# Mutations in a minibinder against biotin–[acetyl-CoA-carboxylase] ligase

A target methionine, surrounded by two tyrosines, a leucine and a lysine from the binder, marked the site examined here. The target was biotin–[acetyl-CoA-carboxylase] ligase from Enterobacterales, and the binder was a helical miniprotein of 71 residues. All structures and binding outcomes were computed, and none was measured in an experiment.

Target sequence: MIAGSLSFYLCVMQLIKLKSVDSTNTEARRRVHSSGRMNFAVSAEMQTAGRGRFNRVWQTPEGNIAVTLVVPRPEQRQDIASLSLVAGLAIHDALSLYISNADIRIKWPNDILVNGAKISGTLIEADSKALYIGIGINRVAAPADVPYATATLEQFSKNSADQILDMLIARWQDYFELWSGMGFAALKNAYETRMYGLNTQLTISLDAEKSLTHTGVCRGIDEHGNILLEGGNKGVQPYSYGDILVLD

Starting binder sequence: MTVEEIFQEALDMIYFIRDNNIEYTAMRAIKAQSKLREIKKVMIENGDFDEEEYESYKKEIYGLLKKLKNR

Folding the sequences together gives this model.
Amino acid sequence: MIAGSLSFYLCVMQLIKLKSVDSTNTEARRRVHSSGRMNFAVSAEMQTAGRGRFNRVWQTPEGNIAVTLVVPRPEQRQDIASLSLVAGLAIHDALSLYISNADIRIKWPNDILVNGAKISGTLIEADSKALYIGIGINRVAAPADVPYATATLEQFSKNSADQILDMLIARWQDYFELWSGMGFAALKNAYETRMYGLNTQLTISLDAEKSLTHTGVCRGIDEHGNILLEGGNKGVQPYSYGDILVLD
Amino acid sequence: MTVEEIFQEALDMIYFIRDNNIEYTAMRAIKAQSKLREIKKVMIENGDFDEEEYESYKKEIYGLLKKLKNR
């Protein structure tokens, strides 16, 4: 009764667990378009065609976490892009339970770094029906052939994929509901507390080739989720998208 | 507990923060917000869930939390 109750459909995000898919974002989209159901999550033990930002490949070897959170497309929101920061908060909270004696940060907008090494990334895709928030976590393995440092959760503690997923979904629901009711402004200070590079010089890249960049001192995040960089004579400028370049 | 009693608990949490000049944080807001889930659950269990009534509880709680944040 509990799993099938009206309370379940209105209050709790259902998690659908799969062994293998092309990508959890693609599978989630297929389910939305075939059933019309929203407010669920799809996880996979393995992805054969995982995607990252800028058309990069996201590798999901067996034992890692790949999950997509599906929410209805919010109507007429100017701050919809800030949902990637909300995802970053949820991931940071979930992973922090398994990481001690290390610096864990959110690299704007939603990557998680442990001592400067990437352990998680997020890709949000959308259509007319829903947002698909795809999250990859390096639980047991991390890619070796990428131009940035990587980390795994197993380096820091024994852990359970199911427990991490449960905590992630719970934190996502809390933060997403607060975002829905009050906007990103309600989360700004929590995000900045966890932010990589606050009050240091950062460079963001707007493209995969790193041919369009902006450099400045990071002054935080505005109420819309834009990163604030202060450089030269322009003062503080907001940027709505990009990839922070982490230098080894 | 009744819907009204749960709603009053949310108000009491927010007013305590306001009246004691305690700092707004997202975690404190989430604790007050959790009462909305309890309210919805009770409304459904009583067989009298009304979306318009539930939305009115949401509006009031988030309205108060916004005022608290913007003090």

Each step mutated the binder and compared the result with the running best, initially the starting design.

## Helix 1 and the contacts around target Leu178

Step 1 introduced Glu9Gln in binder helix 1, where the glutamate had no lasting contact with the target. Predicted affinity decreased sharply, and no reliable bound pose emerged. The contacts did not explain this loss.

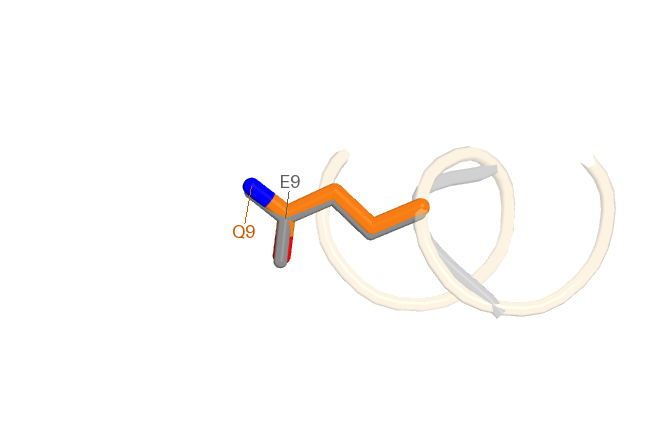
Glu9Gln overlaid on the starting pose, with the old side chain gray and the new one orange; target residues, blue in other close-ups, are too distant to appear. Throughout, dashed lines are the polar contacts of just the one model drawn; the description keeps to bonds found in a majority of the models.

Step 2 combined Tyr24Glu/Ile30Val/Tyr62Asn. Tyr24, in a loop, and Tyr62, in helix 3, both lay against target Met182 and hydrogen-bonded to the target backbone, at Ala186 and Glu177 respectively. Ile30, in helix 2, rested on target Asp174, Tyr175 and Leu178. The variant was predicted to bind far more weakly and could not be placed with confidence. Shrinking all three side chains probably removed too much nonpolar surface.

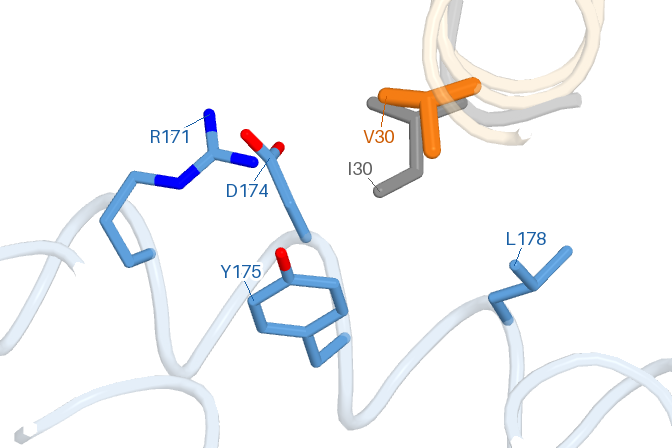
Ile30Val on the starting pose, with target Arg171, Asp174, Tyr175 and Leu178.

In step 3, Ala26Trp/Ala29Trp/Lys41Leu altered helix 2. Ala26 had grazed target Leu178, Ala186, Leu187 and Ala190, Ala29 had sat against target Leu178, and Lys41 had brushed target Ser7. A large decrease in predicted affinity followed, with no dependable pose. There may have been too little room for tryptophans between the helices.

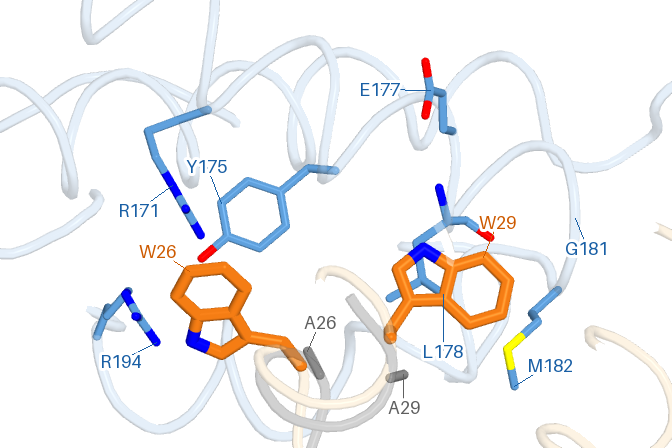
Ala26Trp/Ala29Trp on the starting pose, with target residues including Tyr175, Leu178 and Met182.

Step 4, Ala26Lys/Ile30Val/Leu65Lys, changed two neighbors of target Leu178 along with Leu65, which met target Met182 from helix 3. Binding was predicted to be much weaker, and the pose was uncertain. Burying lysine charges against nonpolar residues was a plausible cost, although the shorter valine could have contributed.

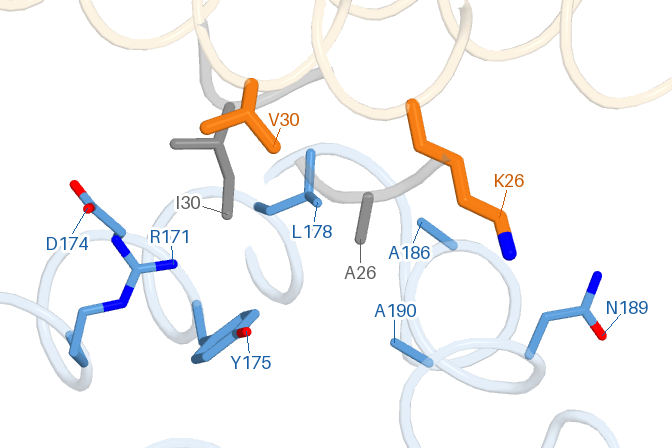
Ala26Lys/Ile30Val on the starting pose, with target Tyr175, Leu178, Ala186 and Ala190.

Gln33Glu/Leu65Gln followed in step 5. Gln33, in helix 2, had hydrogen-bonded to the backbone of target Asp174 and Leu178, while Leu65 covered target Met182. Predicted affinity decreased steeply, leaving no credible complex. Glutamate cannot donate hydrogen bonds as glutamine does and may have been repelled by target Asp174 and Glu177; position 65 also became more polar.

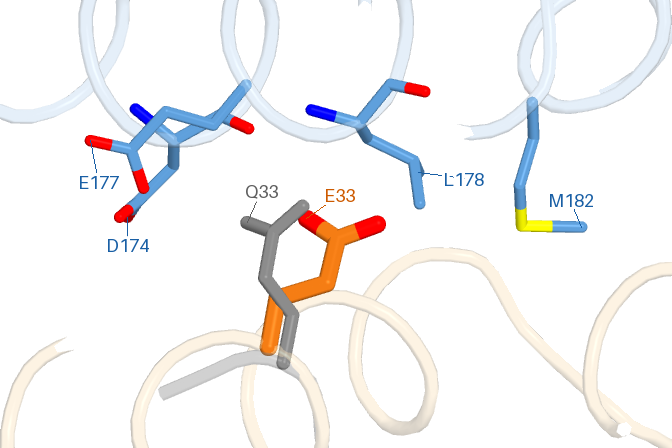
Gln33Glu on the starting pose, with target Asp174, Glu177, Leu178 and Met182.

Step 6, Ala29Gly, removed the methyl group that touched target Leu178. This design was predicted to bind far more weakly, without a well-defined pose. Lost packing, glycine's tendency to loosen helices, or both could have been responsible.

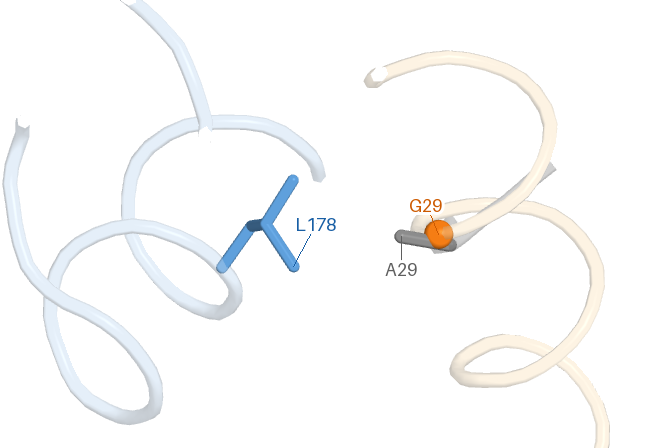
Ala29Gly beside target Leu178.

## Helix 2 and the acidic patch

Step 7 made Tyr24Phe/Arg37Asp/Tyr62Glu. Arg37 had formed salt bridges with target Asp174 and Glu177, and the tyrosines had flanked target Met182. Predicted affinity decreased greatly, and no trustworthy pose was found. Two new carboxylates near an acidic surface suggested repulsion, though no mutation was tested alone.

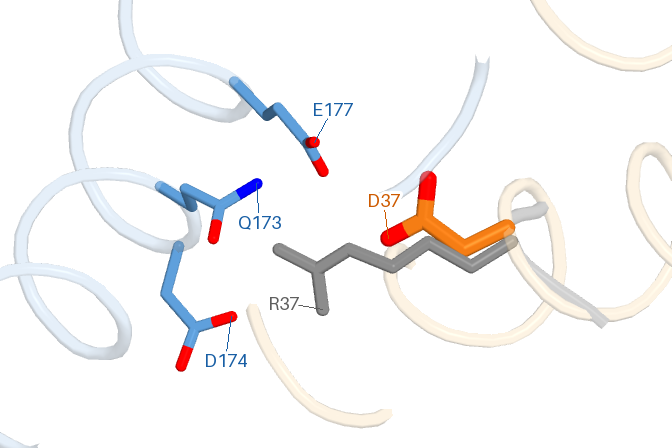
Arg37Asp on the starting pose, with target Gln173, Asp174 and Glu177.

In step 8, Arg37Leu/Leu65Ile replaced the same salt-bridging arginine and the leucine on target Met182. The variant was predicted to bind much more weakly, with its placement unresolved. Leucine cannot form salt bridges, and the β-branched isoleucine may also have fitted helix 3 poorly.

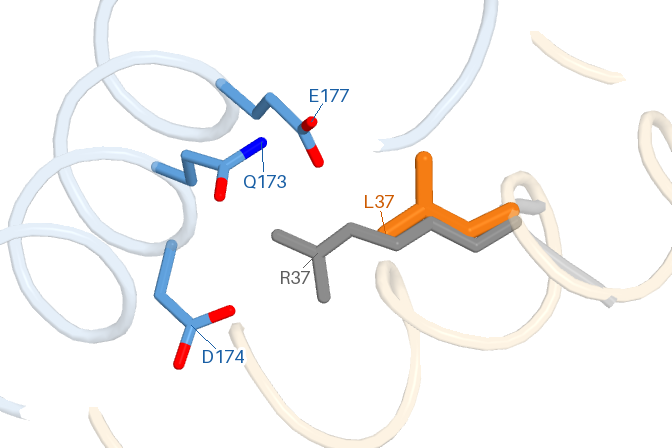
Arg37Leu on the starting pose, with target Gln173, Asp174 and Glu177.

Step 9, Arg37Glu/Lys40Arg/Leu65Phe, revisited both positions and added Lys40, which had leaned on target Cys11. Predicted affinity again decreased sharply, and the binder had no convincing pose. Charge reversal opposite target Asp174 and Glu177 was a likely cause, but could not be separated from the other changes.

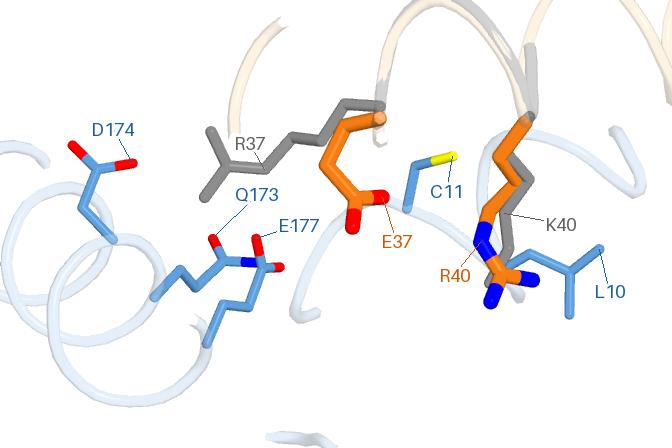
Arg37Glu/Lys40Arg on the starting pose, with target Leu10, Cys11, Asp174 and Glu177.

Step 10 tested Ala29Lys at the alanine facing target Leu178. Far weaker binding was predicted, with no reliable complex. Together with the glycine and tryptophan variants, this suggested a snug nonpolar space suited to a methyl group.

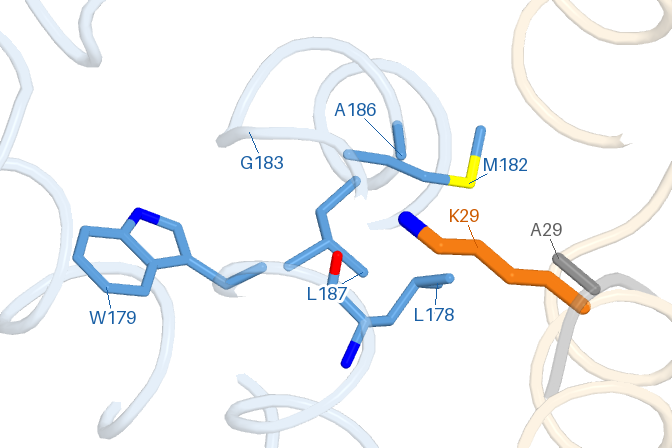
Ala29Lys on the starting pose, with target Leu178, Met182, Ala186 and Leu187.

Step 11 introduced Ile30Thr/Lys40Asn/Lys69Pro. On the target, Ile30 had contacted Asp174, Tyr175 and Leu178, Lys40 had touched Cys11, and Lys69 had reached Ala185 and Ala186. The decrease in predicted affinity was large, and the pose was indeterminate. Threonine may have weakened nonpolar packing while proline disturbed the end of helix 3. The starting design remained the running best.

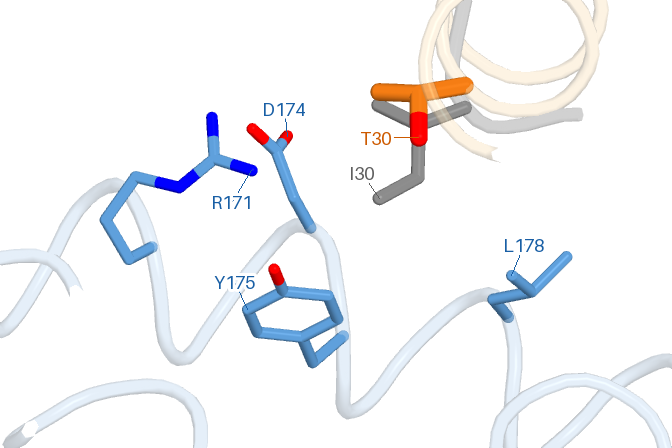
Ile30Thr on the starting pose, with target Arg171, Asp174, Tyr175 and Leu178.

## The surface from target Leu178 to Ala186

Step 12 combined Tyr24Phe/Lys41Arg/Ser56Gly. Tyr24 had lain on target Met182 and Ala186, hydrogen-bonding to the latter's backbone. Lys41 had only skimmed target Ser7, and Ser56 had no persistent target contact. This design was predicted to bind more tightly and became the running best. Phe24 kept both packing partners without the hydrogen bond, Arg41 lightly touched target Cys11, and Gly56 stayed out of the interface. These contacts did not explain the gain, but implied that the tyrosine hydroxyl was dispensable and that step 7 had probably suffered from its acidic mutations.

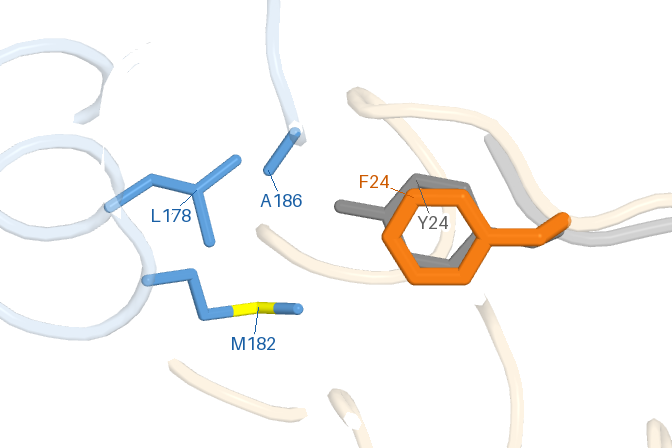
Tyr24Phe with target Leu178, Met182 and Ala186.

In step 13, Gln33Ile/Ile44Glu replaced the glutamine bonded to the backbone of target Asp174 and Leu178, and a helix 2 isoleucine resting on target Ser7 and Leu10. Predicted affinity decreased, and the pair was dropped. Ile33 retained only packing against target Leu178, and Glu44 made no stable contact, although binder Arg37 gained packing against target Glu177. The lost hydrogen bonds and the lost nonpolar contact could each have mattered.

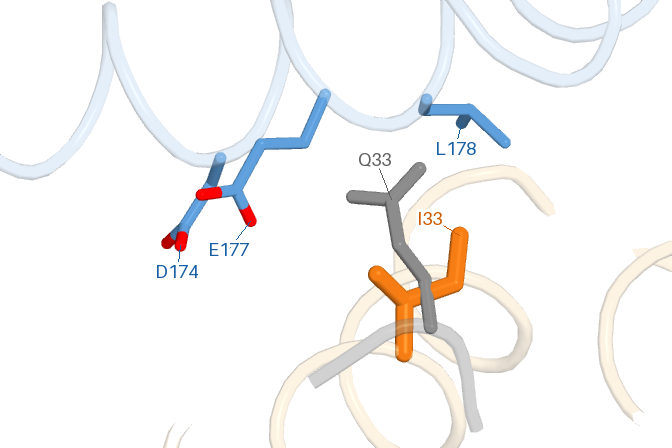
Gln33Ile with target Asp174, Glu177 and Leu178.

Step 14 applied Leu65Arg alone to the leucine against target Met182. The variant was predicted to bind far more weakly than the running best and lacked a dependable pose. A charged group probably suited the nonpolar methionine poorly. Shape may also have counted, since the isoleucine and phenylalanine variants had fared badly, albeit alongside other mutations.

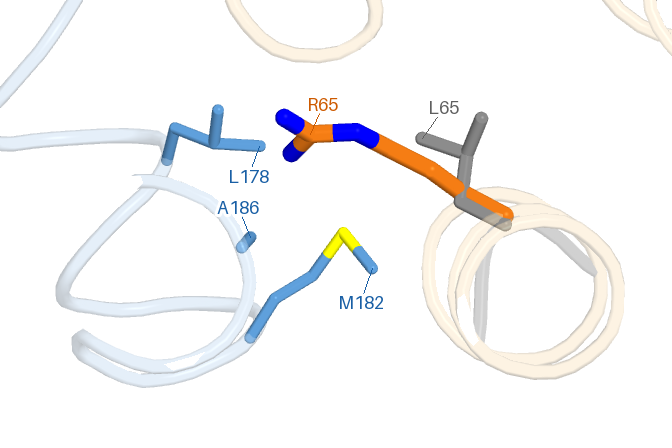
Leu65Arg on the earlier design's pose, with target Leu178, Met182 and Ala186.

Step 15 made Lys69His, where the lysine of the running best touched target Met182, Ala185 and Ala186. Predicted affinity increased, and the mutation was carried forward. His69 lay against target Met182 and Ala185 and hydrogen-bonded to the Ala185 backbone, while binder Lys40 regained contact with target Cys11. A compact, mostly neutral ring may have matched this uncharged surface better than a flexible cation.

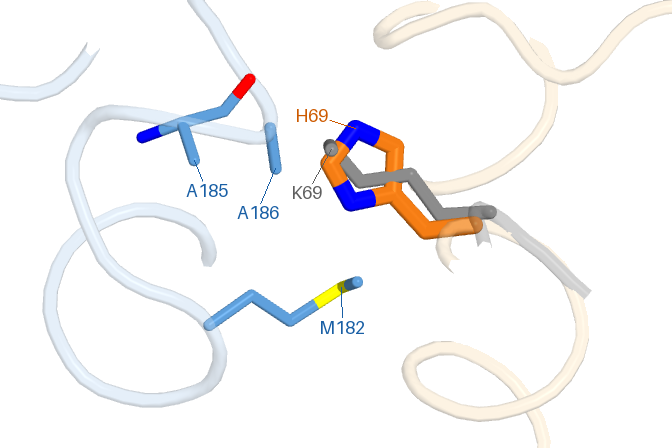
Lys69His with target Met182, Ala185 and Ala186.

## Target Arg171 and the N-terminal helix

Step 16, Met27Glu/Lys40Ser, changed helix 2 residues that had rested on target Arg171 and Cys11, respectively. The design was predicted to bind more tightly and became the running best. Glu27 formed a salt bridge with target Arg171, and Ser40 sat against target Tyr9 and hydrogen-bonded to its backbone. Binder Phe49 gained contacts with target Leu6 and Tyr9, and binder Glu51 hydrogen-bonded to that tyrosine. Charge pairing and a closer approach allowed by the small serine may both have helped, but their shares were not separated.

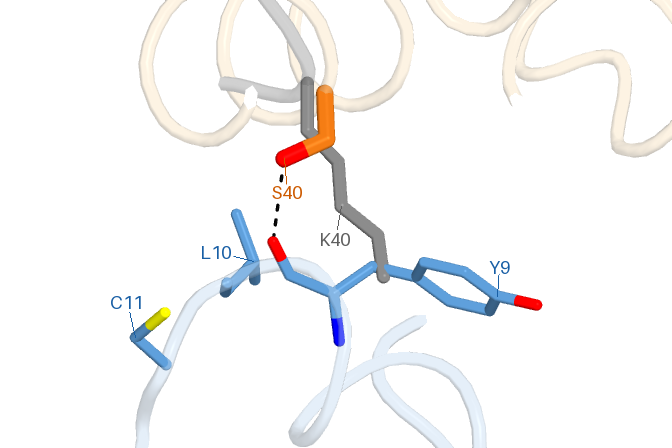
Lys40Ser with target Tyr9, Leu10 and Cys11.

## The whole interface

The best design overall carried Tyr24Phe/Met27Glu/Lys40Ser/Lys41Arg/Ser56Gly/Lys69His. It was predicted to bind far more tightly than the starting design, with a confidently modelled interface. His69 kept its packing in this complex, but its backbone hydrogen bond was no longer seen.

Final binder sequence: MTVEEIFQEALDMIYFIRDNNIEFTAERAIKAQSKLREISRVMIENGDFDEEEYEGYKKEIYGLLKKLHNR

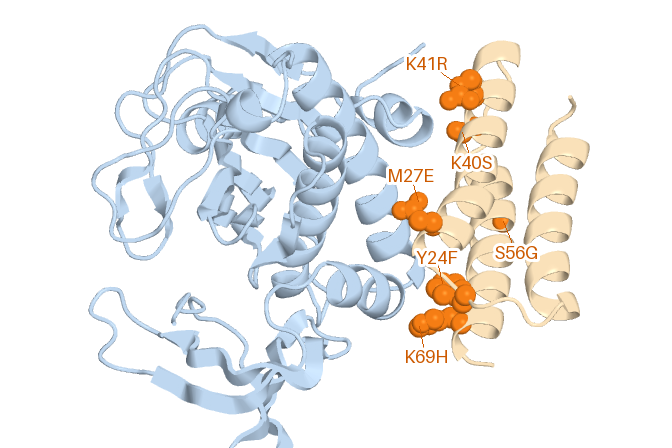
The final complex, with the target pale blue, the binder pale orange and side chains that differ from the start as orange spheres.

The predictions favored a closely fitted nonpolar center. Binder Phe24, Tyr62, Leu65, Lys66 and His69 surrounded target Met182, the small Ala29 met target Leu178, and Ile30 lay on target Asp174 and Tyr175. Around this center they favored complementary polar groups: a hydrogen-bond donor such as Gln33 for the target backbone, a positive Arg37 for target Asp174 and Glu177, and a negative Glu27 for target Arg171. The target's N-terminal helix was best served by a small polar Ser40, supported by nonpolar Ile44 and Phe49.

Single mutations argued against glycine or lysine at binder position 29, arginine at 65 and, for unclear reasons, glutamine at 9. Combined mutations argued more tentatively against bulky residues at 26 or 29, smaller ones at 30, proline at 69, loss of the arginine at 37, and acidic side chains at 24, 33, 44 or 62.